User: The target is the TRAM domain of tRNA-2-methylthio-N(6)-dimethylallyladenosine synthase from Ehrlichia chaffeensis.

Target sequence: RNMIGQTCSVLFNNKKGKFDNQIIGKTEYMQSCYINTDNTNQFYNSILPIKIIDAYQNSVTGIVVN

Starting antibody Fv, with heavy (HC) and light (LC) chains each numbered sequentially: VH: QVQLVQSGAEVKKPGESLKISCKGSGYDFTDYNIGWVRQKPGKGLEWVGIISLLYDSIRYSPSFQGLVTFSADKSSSTAYLQWSSLQASDTAIYYCARLGWGWQPEENGVWGQGTTVTVSS VL: QSVLTQPPSASGTPGQRVTISCSGGSSYIGPGYVNWYQQLPATAPKLLIYNAKRRLSGVSDRFSGSKSGTSASLAISGLQSVDEADYFCAALDVDSLGYLFGGGTKLTVL

The predicted pose of the binder on its target:
């Protein structure tokens, strides 16, 4: 199913990415979801709606929607 | 070695059709998007659009919607950019590239060498 | 006319620090999906910086990227004659998921 452009629920559970402006969550399909943000602390222990802007076989990249 | 190799230069007349190619090698072709970028002589880069080979989906820049067609042949690891009727204003270099917003830099740093298309009477 | 605005030219002397701006407002710059490309004469563009501030492996540490909520910047420290090139920013259009390029900046090393 094409995820690009769709909004998915993503669980963030204190996993930081490789970079200080990156946080990693999991989609409902257990894919890694990478988010660029200057404030990674806002995402810890949360489920947020994420618009998927790009997708790869086992991971997606997105932005937080309001 | 990951590379994108494009078809050779083309000289065409207004009104003619054209299909240029971009062949990927050294990686699983269907794992990445292929984007097309135009550069007119002496001008900047313009995004033409993107084809997602994972989802078989296409997004065109609004400036190119209806003017070009993307396609791909996964069995030959080749993407195509196609015009039904060229105009003189289509004269440019056309690049294919792995374009995207991925978190790993290797996925977005591969460009073809460009195909020069000249349209003149 | 690009929605990402860059100065059409920039210049510096060897050893200087030069910055190139890319203004697109909060909708294009705020999400932080901004790439910077170098294009040397008669060559394909080369990715330097991705996701606003991350330098691609193999790119000199003289290149750095940053952003605010409304603009992004590419900085080149210790300017060298080989840095003379065109520089393009690219950003995400959140609505269309488009890949937008700035108009480009021609950098001259005096």
């Amino acid at each position: 199913r094409n995820m690009i452009g769709q909004t998915c629920s993503v669980l963030f559970n204190n996993k930081k990415g490789k970079f200080d402006n990156q946080i990693i969550g999991k989609t409902e399909y257990m894919q890694s979801c990478y988010i660029n943000t200057d404030n990674t602390n806002q995402f810890y222990n949360s489920i947020l709606p994420i618009k998927i802007i790009d997708a790869y076989q086992n991971s997606v990249t997105g932005i937080v929607v309001n | 070695q990951v590379q994108l190799v494009q078809s050779g230069a083309e000289v065409k007349k207004p009104g003619e059709s054209l299909k240029i190619s971009c062949k990927g090698s050294g990686y699983d072709f269907t794992d990445y998007n292929i984007g097309w970028v135009r550069q007119k002589p002496g001008k900047g880069l313009e995004w033409v659009g993107i084809i997602s080979l994972l989802y078989d989906s296409i997004r065109y820049s609004p400036s190119f919607q209806g003017l070009v067609t993307f396609s791909a042949d996964k069995s030959s690891s080749t993407a195509y950019l196609q015009w039904s009727s060229l105009q003189a204003s289509d004269t440019a270099i056309y690049y294919c590239a792995r374009l995207g917003w991925g978190w790993q830099p290797e996925e977005n740093g591969v460009w073809g060498q460009g195909t020069t298309v000249t349209v003149s009477s | 006319q690009s929605v990402l605005t860059q100065p059409p030219s920039a210049s510096g002397t060897p050893g200087q620090r030069v910055t190139i701006s890319c203004s697109g407002g909060s909708s294009y710059i705020g999400p932080g999906y901004v790439n910077w490309y170098q294009q040397l004469p008669a060559t394909a563009p080369k990715l330097l910086i991705y996701n606003a501030k991350r330098r691609l492996s193999g790119v000199s540490d003289r290149f750095s990227g940053s952003k605010s909520g409304t603009s992004a910047s590419l900085a080149i420290s210790g300017l060298q004659s080989v840095d003379e090139a065109d520089y393009f920013c690219a950003a995400l259009d959140v609505d269309s998921l488009g890949y937008l390029f700035g108009g480009g900046t021609k950098l001259t090393v005096l």

Reply: Every structure and binding outcome here is computed, not measured.

User: Comment on whether HC Ser52 to Asn, LC Tyr33 to Phe and LC Arg54 to Tyr together favour or disfavour binding.

Reply: They are predicted to do neither, so the starting design remains the running best. HC Asn52 gains a hydrogen bond to the target's Ala55 backbone, and LC Tyr54 gains others to its Asp20 and Asn21. LC Phe33, lacking a hydroxyl, loses the bond to the target's Gly62 backbone. Gains and losses may cancel.

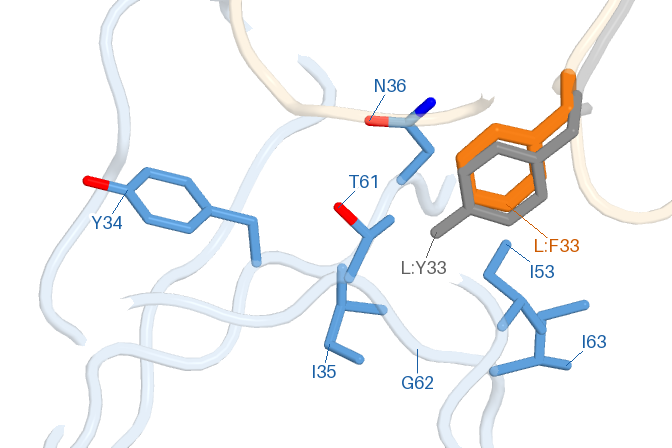
LC Tyr33 to Phe near target Asn36, Ile53 and Gly62, with the old side chain gray, the new one orange and the target blue. The close-ups each come from a single predicted structure, whose polar contacts are dashed; a bond that most other predictions lack is treated as absent in the text.

User: Tell me whether HC Tyr32 to Ser with LC Asp95 to Trp affects binding.

Reply: It seems to: predicted binding improves, and this mutant becomes the running best. HC Ser32 largely withdraws from the target's Tyr56, while neighbouring HC Asp31 now lies against that ring and hydrogen-bonds to the target's Gln57 backbone. The smaller side chain may let CDR-H1 settle differently. LC position 95 has no lasting target contact either way, and neither replacement can be credited alone.

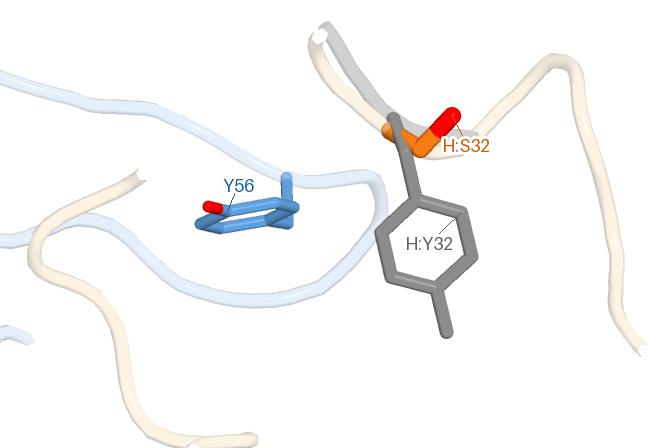
HC Tyr32 to Ser beside target Tyr56.

User: Verdict on HC Gly100 to Arg with LC Arg54 to Leu?

Reply: Detrimental, by prediction. HC Arg100 gains a salt bridge with the target's Asp54. In the running best, however, LC Arg54 rests against the target's Phe19 and hydrogen-bonds to its Asn21 and Asn36, and leucine keeps none of this. That loss may outweigh the gain.

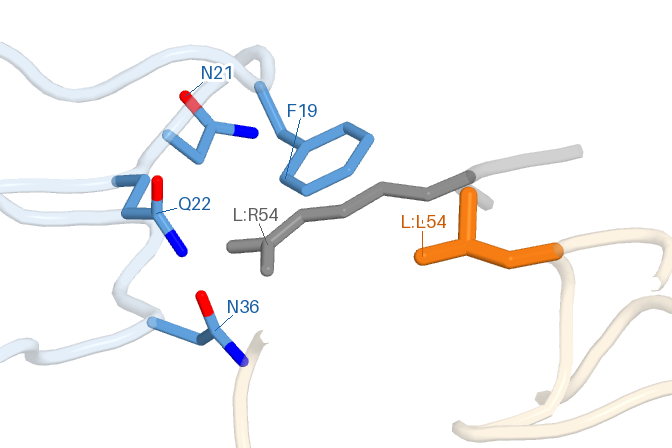
LC Arg54 to Leu near target Phe19, Asn21 and Asn36.

User: With HC Gly100 to Asp and HC Gly102 to Leu, does the binder become less sticky toward the target?

Reply: Yes, it is predicted to be far less sticky, with no reliable bound arrangement. Both CDR-H3 glycines lie close to the target's Asp54 and Tyr56. Aspartate could bring like charges together, and leucine could crowd the loop.

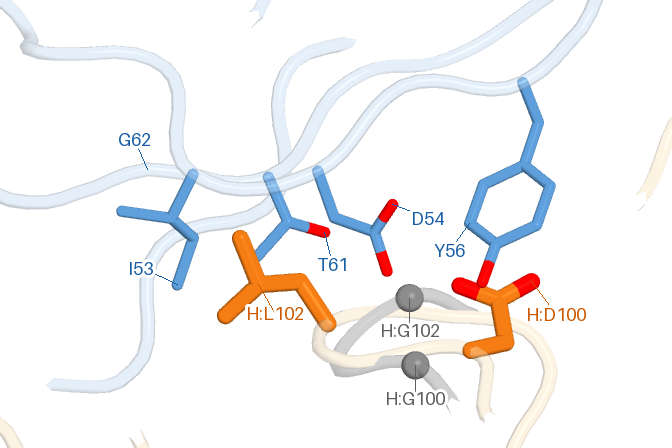
HC Gly100 to Asp and Gly102 to Leu, laid onto the earlier pose near target Asp54 and Tyr56.

User: Comment on whether HC Trp101 to Arg, HC Trp103 to Gly and LC Lys53 to Arg favour or disfavour binding.

Reply: They strongly disfavour predicted binding, and the mutant's placement is uncertain. In the running best, HC Trp101 covers the target's Ile53, HC Trp103 meets its Tyr34 and Ser59, and LC Lys53 pairs with its Asp20. Putting a charge against nonpolar Ile53 is one plausible cost.

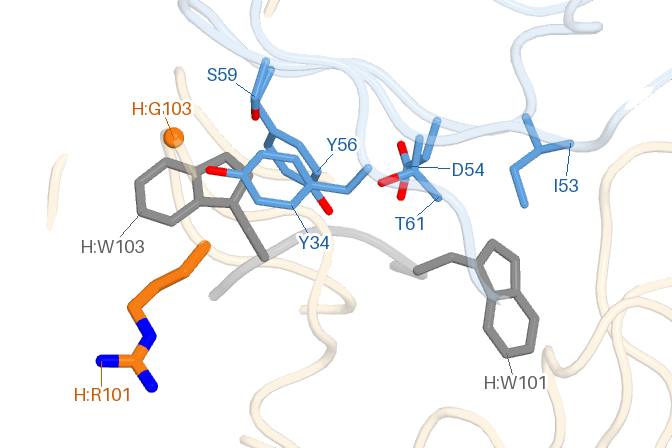
HC Trp101 to Arg and Trp103 to Gly, laid onto the earlier pose near target Tyr34, Ile53 and Asp54.

User: Tell me whether HC Trp103 to Phe with LC Tyr33 to Gly affects binding.

Reply: It seems to: modelled binding weakens sharply. HC Phe103 still reaches the target's Tyr34, though it loses the hydrogen bond to its Ser59. LC Gly33 gives up a whole patch, comprising the target's Asn36, Ile53, Gly62 and Ile63. Removing that CDR-L1 ring is probably the greater loss.

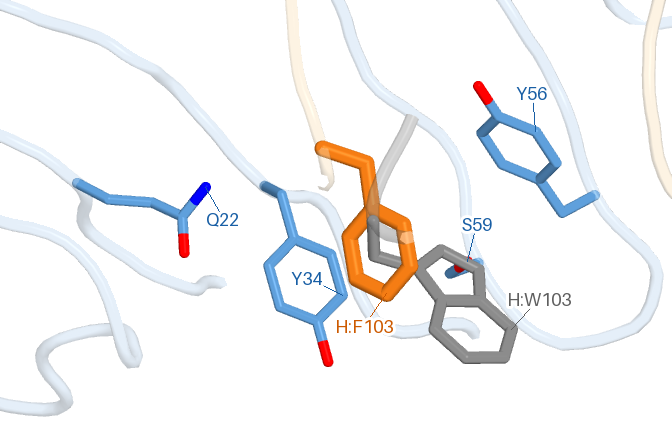
HC Trp103 to Phe near target Tyr34, Tyr56 and Ser59.

User: Verdict on HC Leu99 to Ile with LC Tyr33 to Phe?

Reply: Highly detrimental in the prediction, which yields no dependable complex. LC Phe33 cannot make tyrosine's hydroxyl bonds, yet the first mutant tolerates it in different company. HC Leu99 only grazes the target's Tyr56, so contacts don't explain the size of the drop. Isoleucine's branching might disturb the base of CDR-H3.

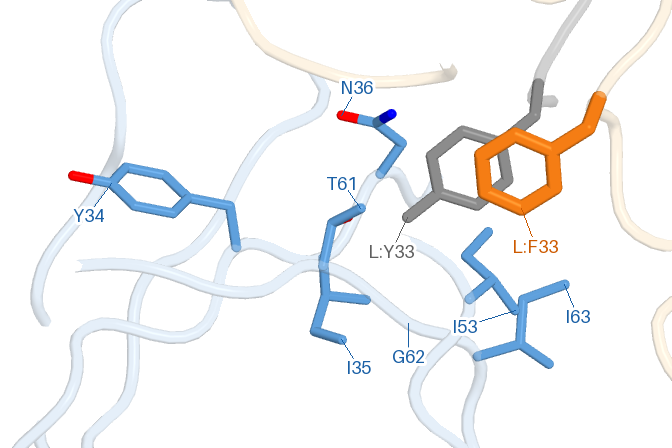
LC Tyr33 to Phe near target Asn36, Gly62 and Ile63.

User: With HC Asp31 to Val, HC Asn33 to Arg and LC Tyr33 to Arg, does the binder become less sticky?

Reply: Yes, much less sticky by computation, and no convincing fit emerges. The original residues hydrogen-bond to the target's Gln57 backbone, Asp54 side chain and Gly62 backbone, respectively. Valine has no polar side chain, and the long, charged arginines may be poor substitutes for a compact amide and a flat ring.

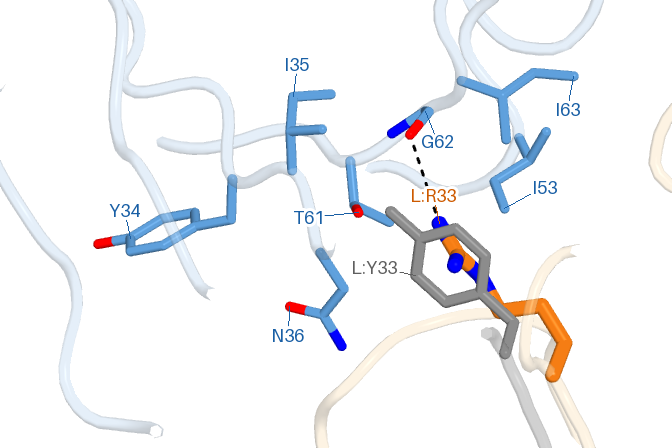
LC Tyr33 to Arg near target Asn36, Ile53 and Ile63.

User: Comment on whether HC Ser32 to Val, LC Lys53 to His and LC Arg54 to Ser favour or disfavour binding.

Reply: They disfavour predicted binding. HC Val32, like serine, just brushes the target's Tyr56. The visible damage is in CDR-L2, where LC His53 loses the salt bridge to the target's Asp20 and LC Ser54 loses its contacts with target Phe19, Asn21 and Asn36. This target loop seems to suit longer side chains.

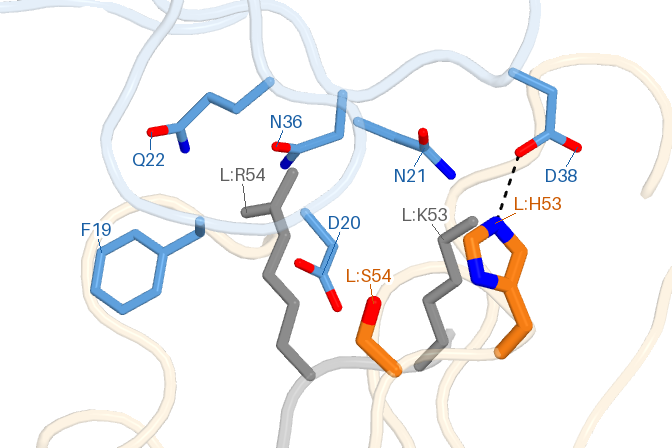
LC Lys53 to His and Arg54 to Ser near target Phe19, Asp20 and Asn21.

User: Tell me whether HC Gly100 to Ser, LC Asn51 to Asp and LC Leu97 to Met affect binding.

Reply: They seem to: computed binding weakens greatly, leaving the docking unresolved. In the running best, LC Asn51 touches the target's Asn36, and LC Leu97 lies against its Ile4 and Lys51. Added charge, a more flexible side chain or lost glycine freedom could each contribute.

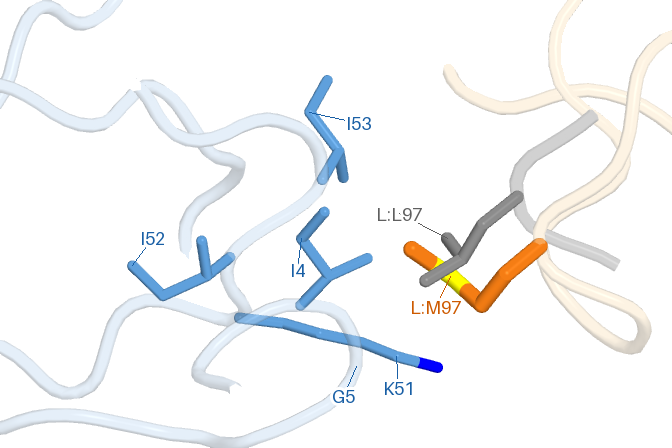
LC Leu97 to Met near target Ile4 and Lys51.

User: Verdict on LC Asn51 to Asp with LC Arg54 to Ile?

Reply: Predicted to be very detrimental, with no trustworthy binding position. Both original residues contact the target's Asn36. Isoleucine cannot reproduce arginine's hydrogen bonds, and the pair makes CDR-L2 more negative, which probably suits the target's nearby Asp20 and Asp38 poorly.

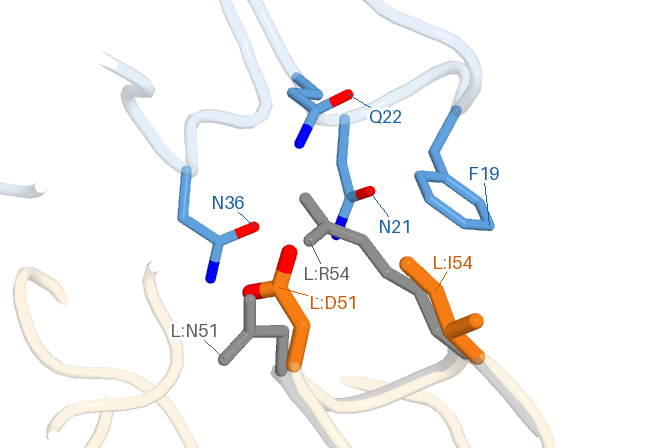
LC Asn51 to Asp and Arg54 to Ile, laid onto the earlier pose near target Phe19, Asn21 and Asn36.

User: With HC Asn33 to Asp and HC Gly102 to Tyr, does the binder become less sticky?

Reply: Yes, far less sticky in the model, which cannot place it securely. HC Asn33 hydrogen-bonds to the target's Asp54, and aspartate would swap that donor for a repelling charge. HC Tyr102 also adds bulk where glycine lies near the target's Tyr56 and Thr61.

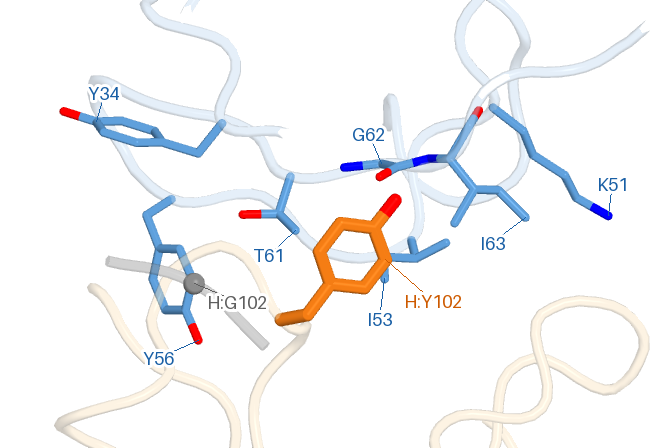
HC Gly102 to Tyr, laid onto the earlier pose near target Tyr56 and Thr61.

User: Comment on whether HC Asn33 to Asp with HC Leu54 to Gly favours or disfavours binding.

Reply: It heavily disfavours predicted binding, and the bound geometry is again unclear. Glycine removes the CDR-H2 side chain that leans on the target's Tyr56 and Gln57. Both mutants with HC Asp33 fare badly, consistent with repulsion from the target's Asp54, though neither isolates it.

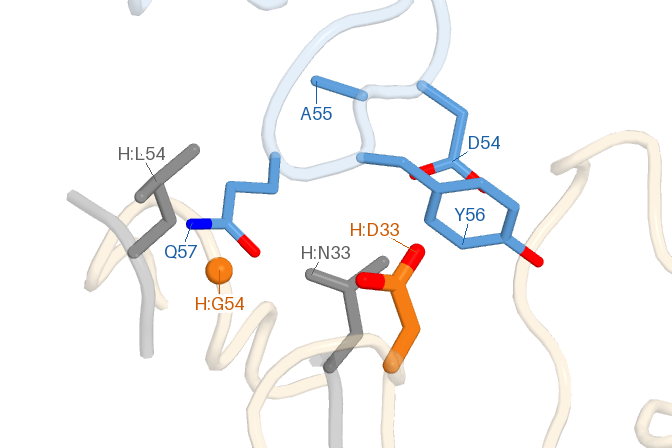
HC Asn33 to Asp and Leu54 to Gly near target Asp54, Tyr56 and Gln57.

User: Tell me whether HC Arg59 to Asn, LC Asn51 to Ser and LC Arg54 to Lys affect binding.

Reply: They seem to: expected binding weakens severely, without a credible complex. HC Arg59 has only marginal contact with the target's Ile4 and Ile53. LC Ser51 may fall short of the target's Asn36, while LC Lys54 keeps the charge but lacks arginine's flat, multi-donor tip. Charge there appears insufficient to preserve the fit.

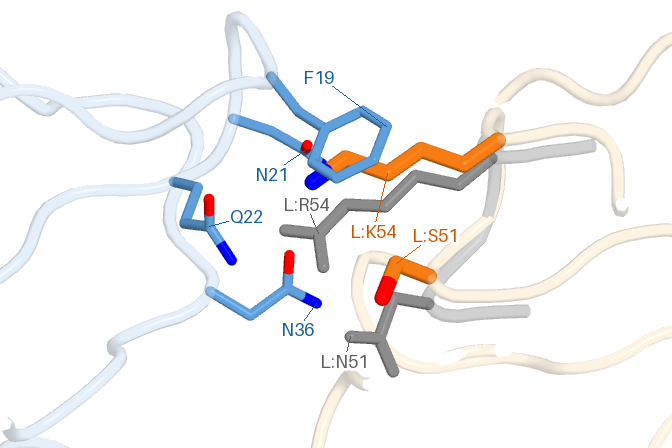
LC Asn51 to Ser and Arg54 to Lys, laid onto the earlier pose near target Phe19, Asn21 and Asn36.

User: Verdict on HC Leu54 to Arg with LC Pro31 to Asn?

Reply: Detrimental, as modelled. HC Arg54 still meets the target's Tyr56 and Gln57, and LC Asn31 still meets its Ile63, so the unchanged contacts don't explain the result. Both replacements are more polar and flexible, which might matter.

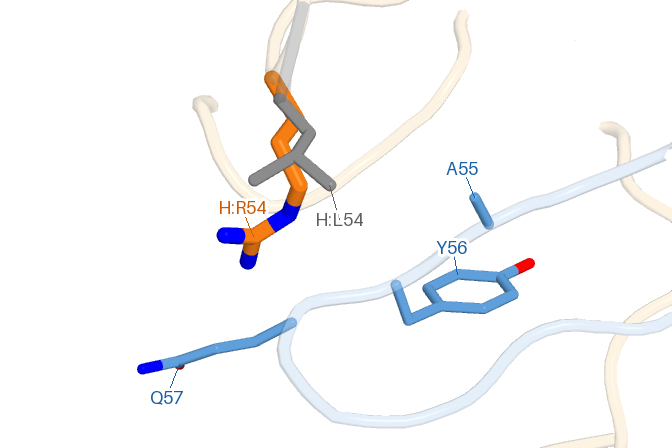
HC Leu54 to Arg beside target Tyr56 and Gln57.

User: With HC Asn33 to Ser, HC Trp101 to Leu and LC Lys53 to Arg, does the binder become less sticky?

Reply: Yes, it is predicted to be much less sticky. HC Ser33 keeps the hydrogen bond to the target's Asp54, and LC Arg53 switches its salt bridge from target Asp20 to Asp38. HC Leu101 loses both the close fit over the target's Ile53 and the backbone bond to its Asp54. That is the likeliest cost, suggesting a broad ring matters beyond hydrophobicity.

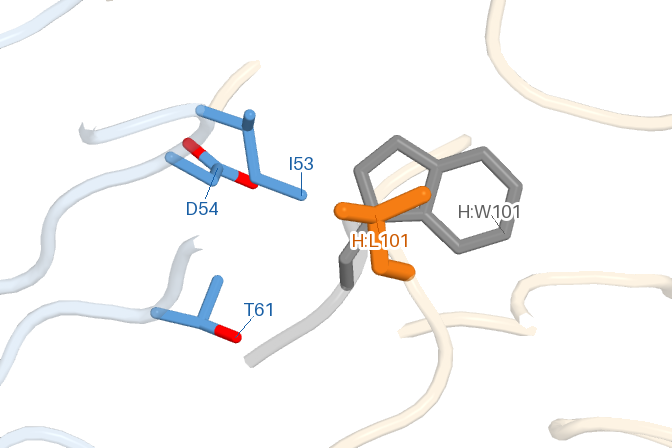
HC Trp101 to Leu near target Ile53, Asp54 and Thr61.

User: Comment on whether HC Ser52 to Asn, HC Ser57 to Asn and HC Trp103 to Gly favour or disfavour binding.

Reply: They favour predicted binding, making this mutant the running best. Both asparagines nestle against the target's Ile4. HC Asn52 also hydrogen-bonds to the target's Ala55 backbone, while HC Asn57 trades serine's bond to target Asn2 for close contact. HC Gly103 gives up the target's Tyr34 and Ser59, but the HC Gly102 backbone regains a bond to its Tyr56 that the starting design makes, perhaps because the loop relaxes. The credit belongs to the combination.

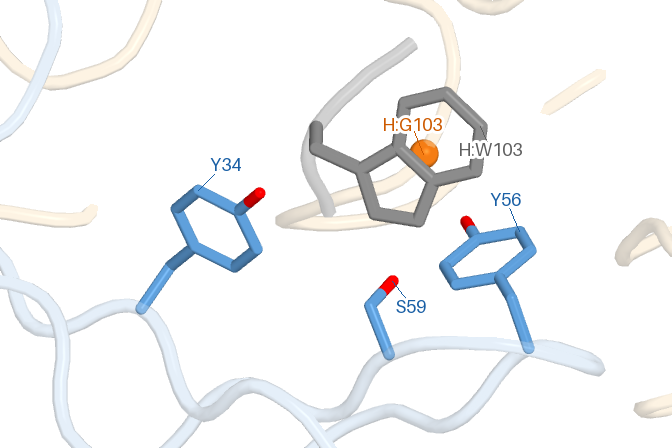
HC Trp103 to Gly near target Tyr34, Tyr56 and Ser59.

User: Which design is best overall?

Reply: That last mutant, carrying HC Tyr32 to Ser, Ser52 to Asn, Ser57 to Asn and Trp103 to Gly, plus LC Asp95 to Trp. It is predicted to bind better than the start, with moderate confidence in its interface.

Final sequence: VH: QVQLVQSGAEVKKPGESLKISCKGSGYDFTDSNIGWVRQKPGKGLEWVGIINLLYDNIRYSPSFQGLVTFSADKSSSTAYLQWSSLQASDTAIYYCARLGWGGQPEENGVWGQGTTVTVSS VL: QSVLTQPPSASGTPGQRVTISCSGGSSYIGPGYVNWYQQLPATAPKLLIYNAKRRLSGVSDRFSGSKSGTSASLAISGLQSVDEADYFCAALDVWSLGYLFGGGTKLTVL

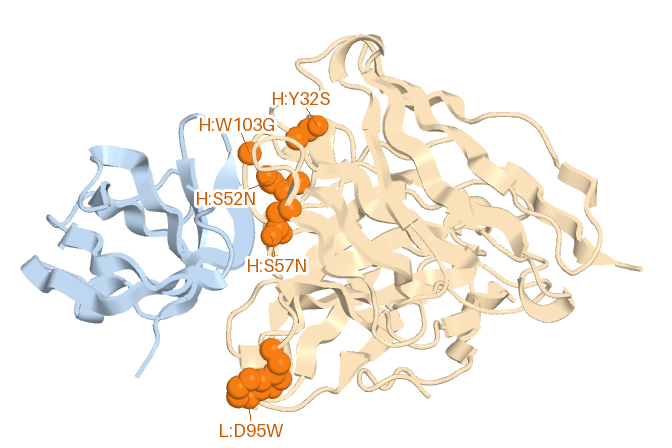
The final complex, with the target pale blue, the binder pale orange and side chains that differ from the start as orange spheres.

User: What does this target want from a binder?

Reply: The predictions favour large aromatics, HC Trp101 and LC Tyr33, over the target strands bearing Ile53 and Ile63. Around the target's Asp54 to Gln57, they favour a neutral donor at HC 33, leucine at HC 54, glycines at HC 100 and 102, and the contacts of HC Asp31. HC Tyr55, Asn52 and Asn57 cover the target's N-terminus, while HC 103 can do without its ring.

The target's Phe19 to Asn21 loop and Asn36 suit LC Asn51, Lys53 and a long hydrogen-bonding residue at LC 54, either arginine or possibly tyrosine. Since every mutant combines replacements, these preferences are inferences. The predictions argue against acids facing the target's aspartates, bulk at HC 102, and shrinking HC Trp101, LC Tyr33 or LC Arg54.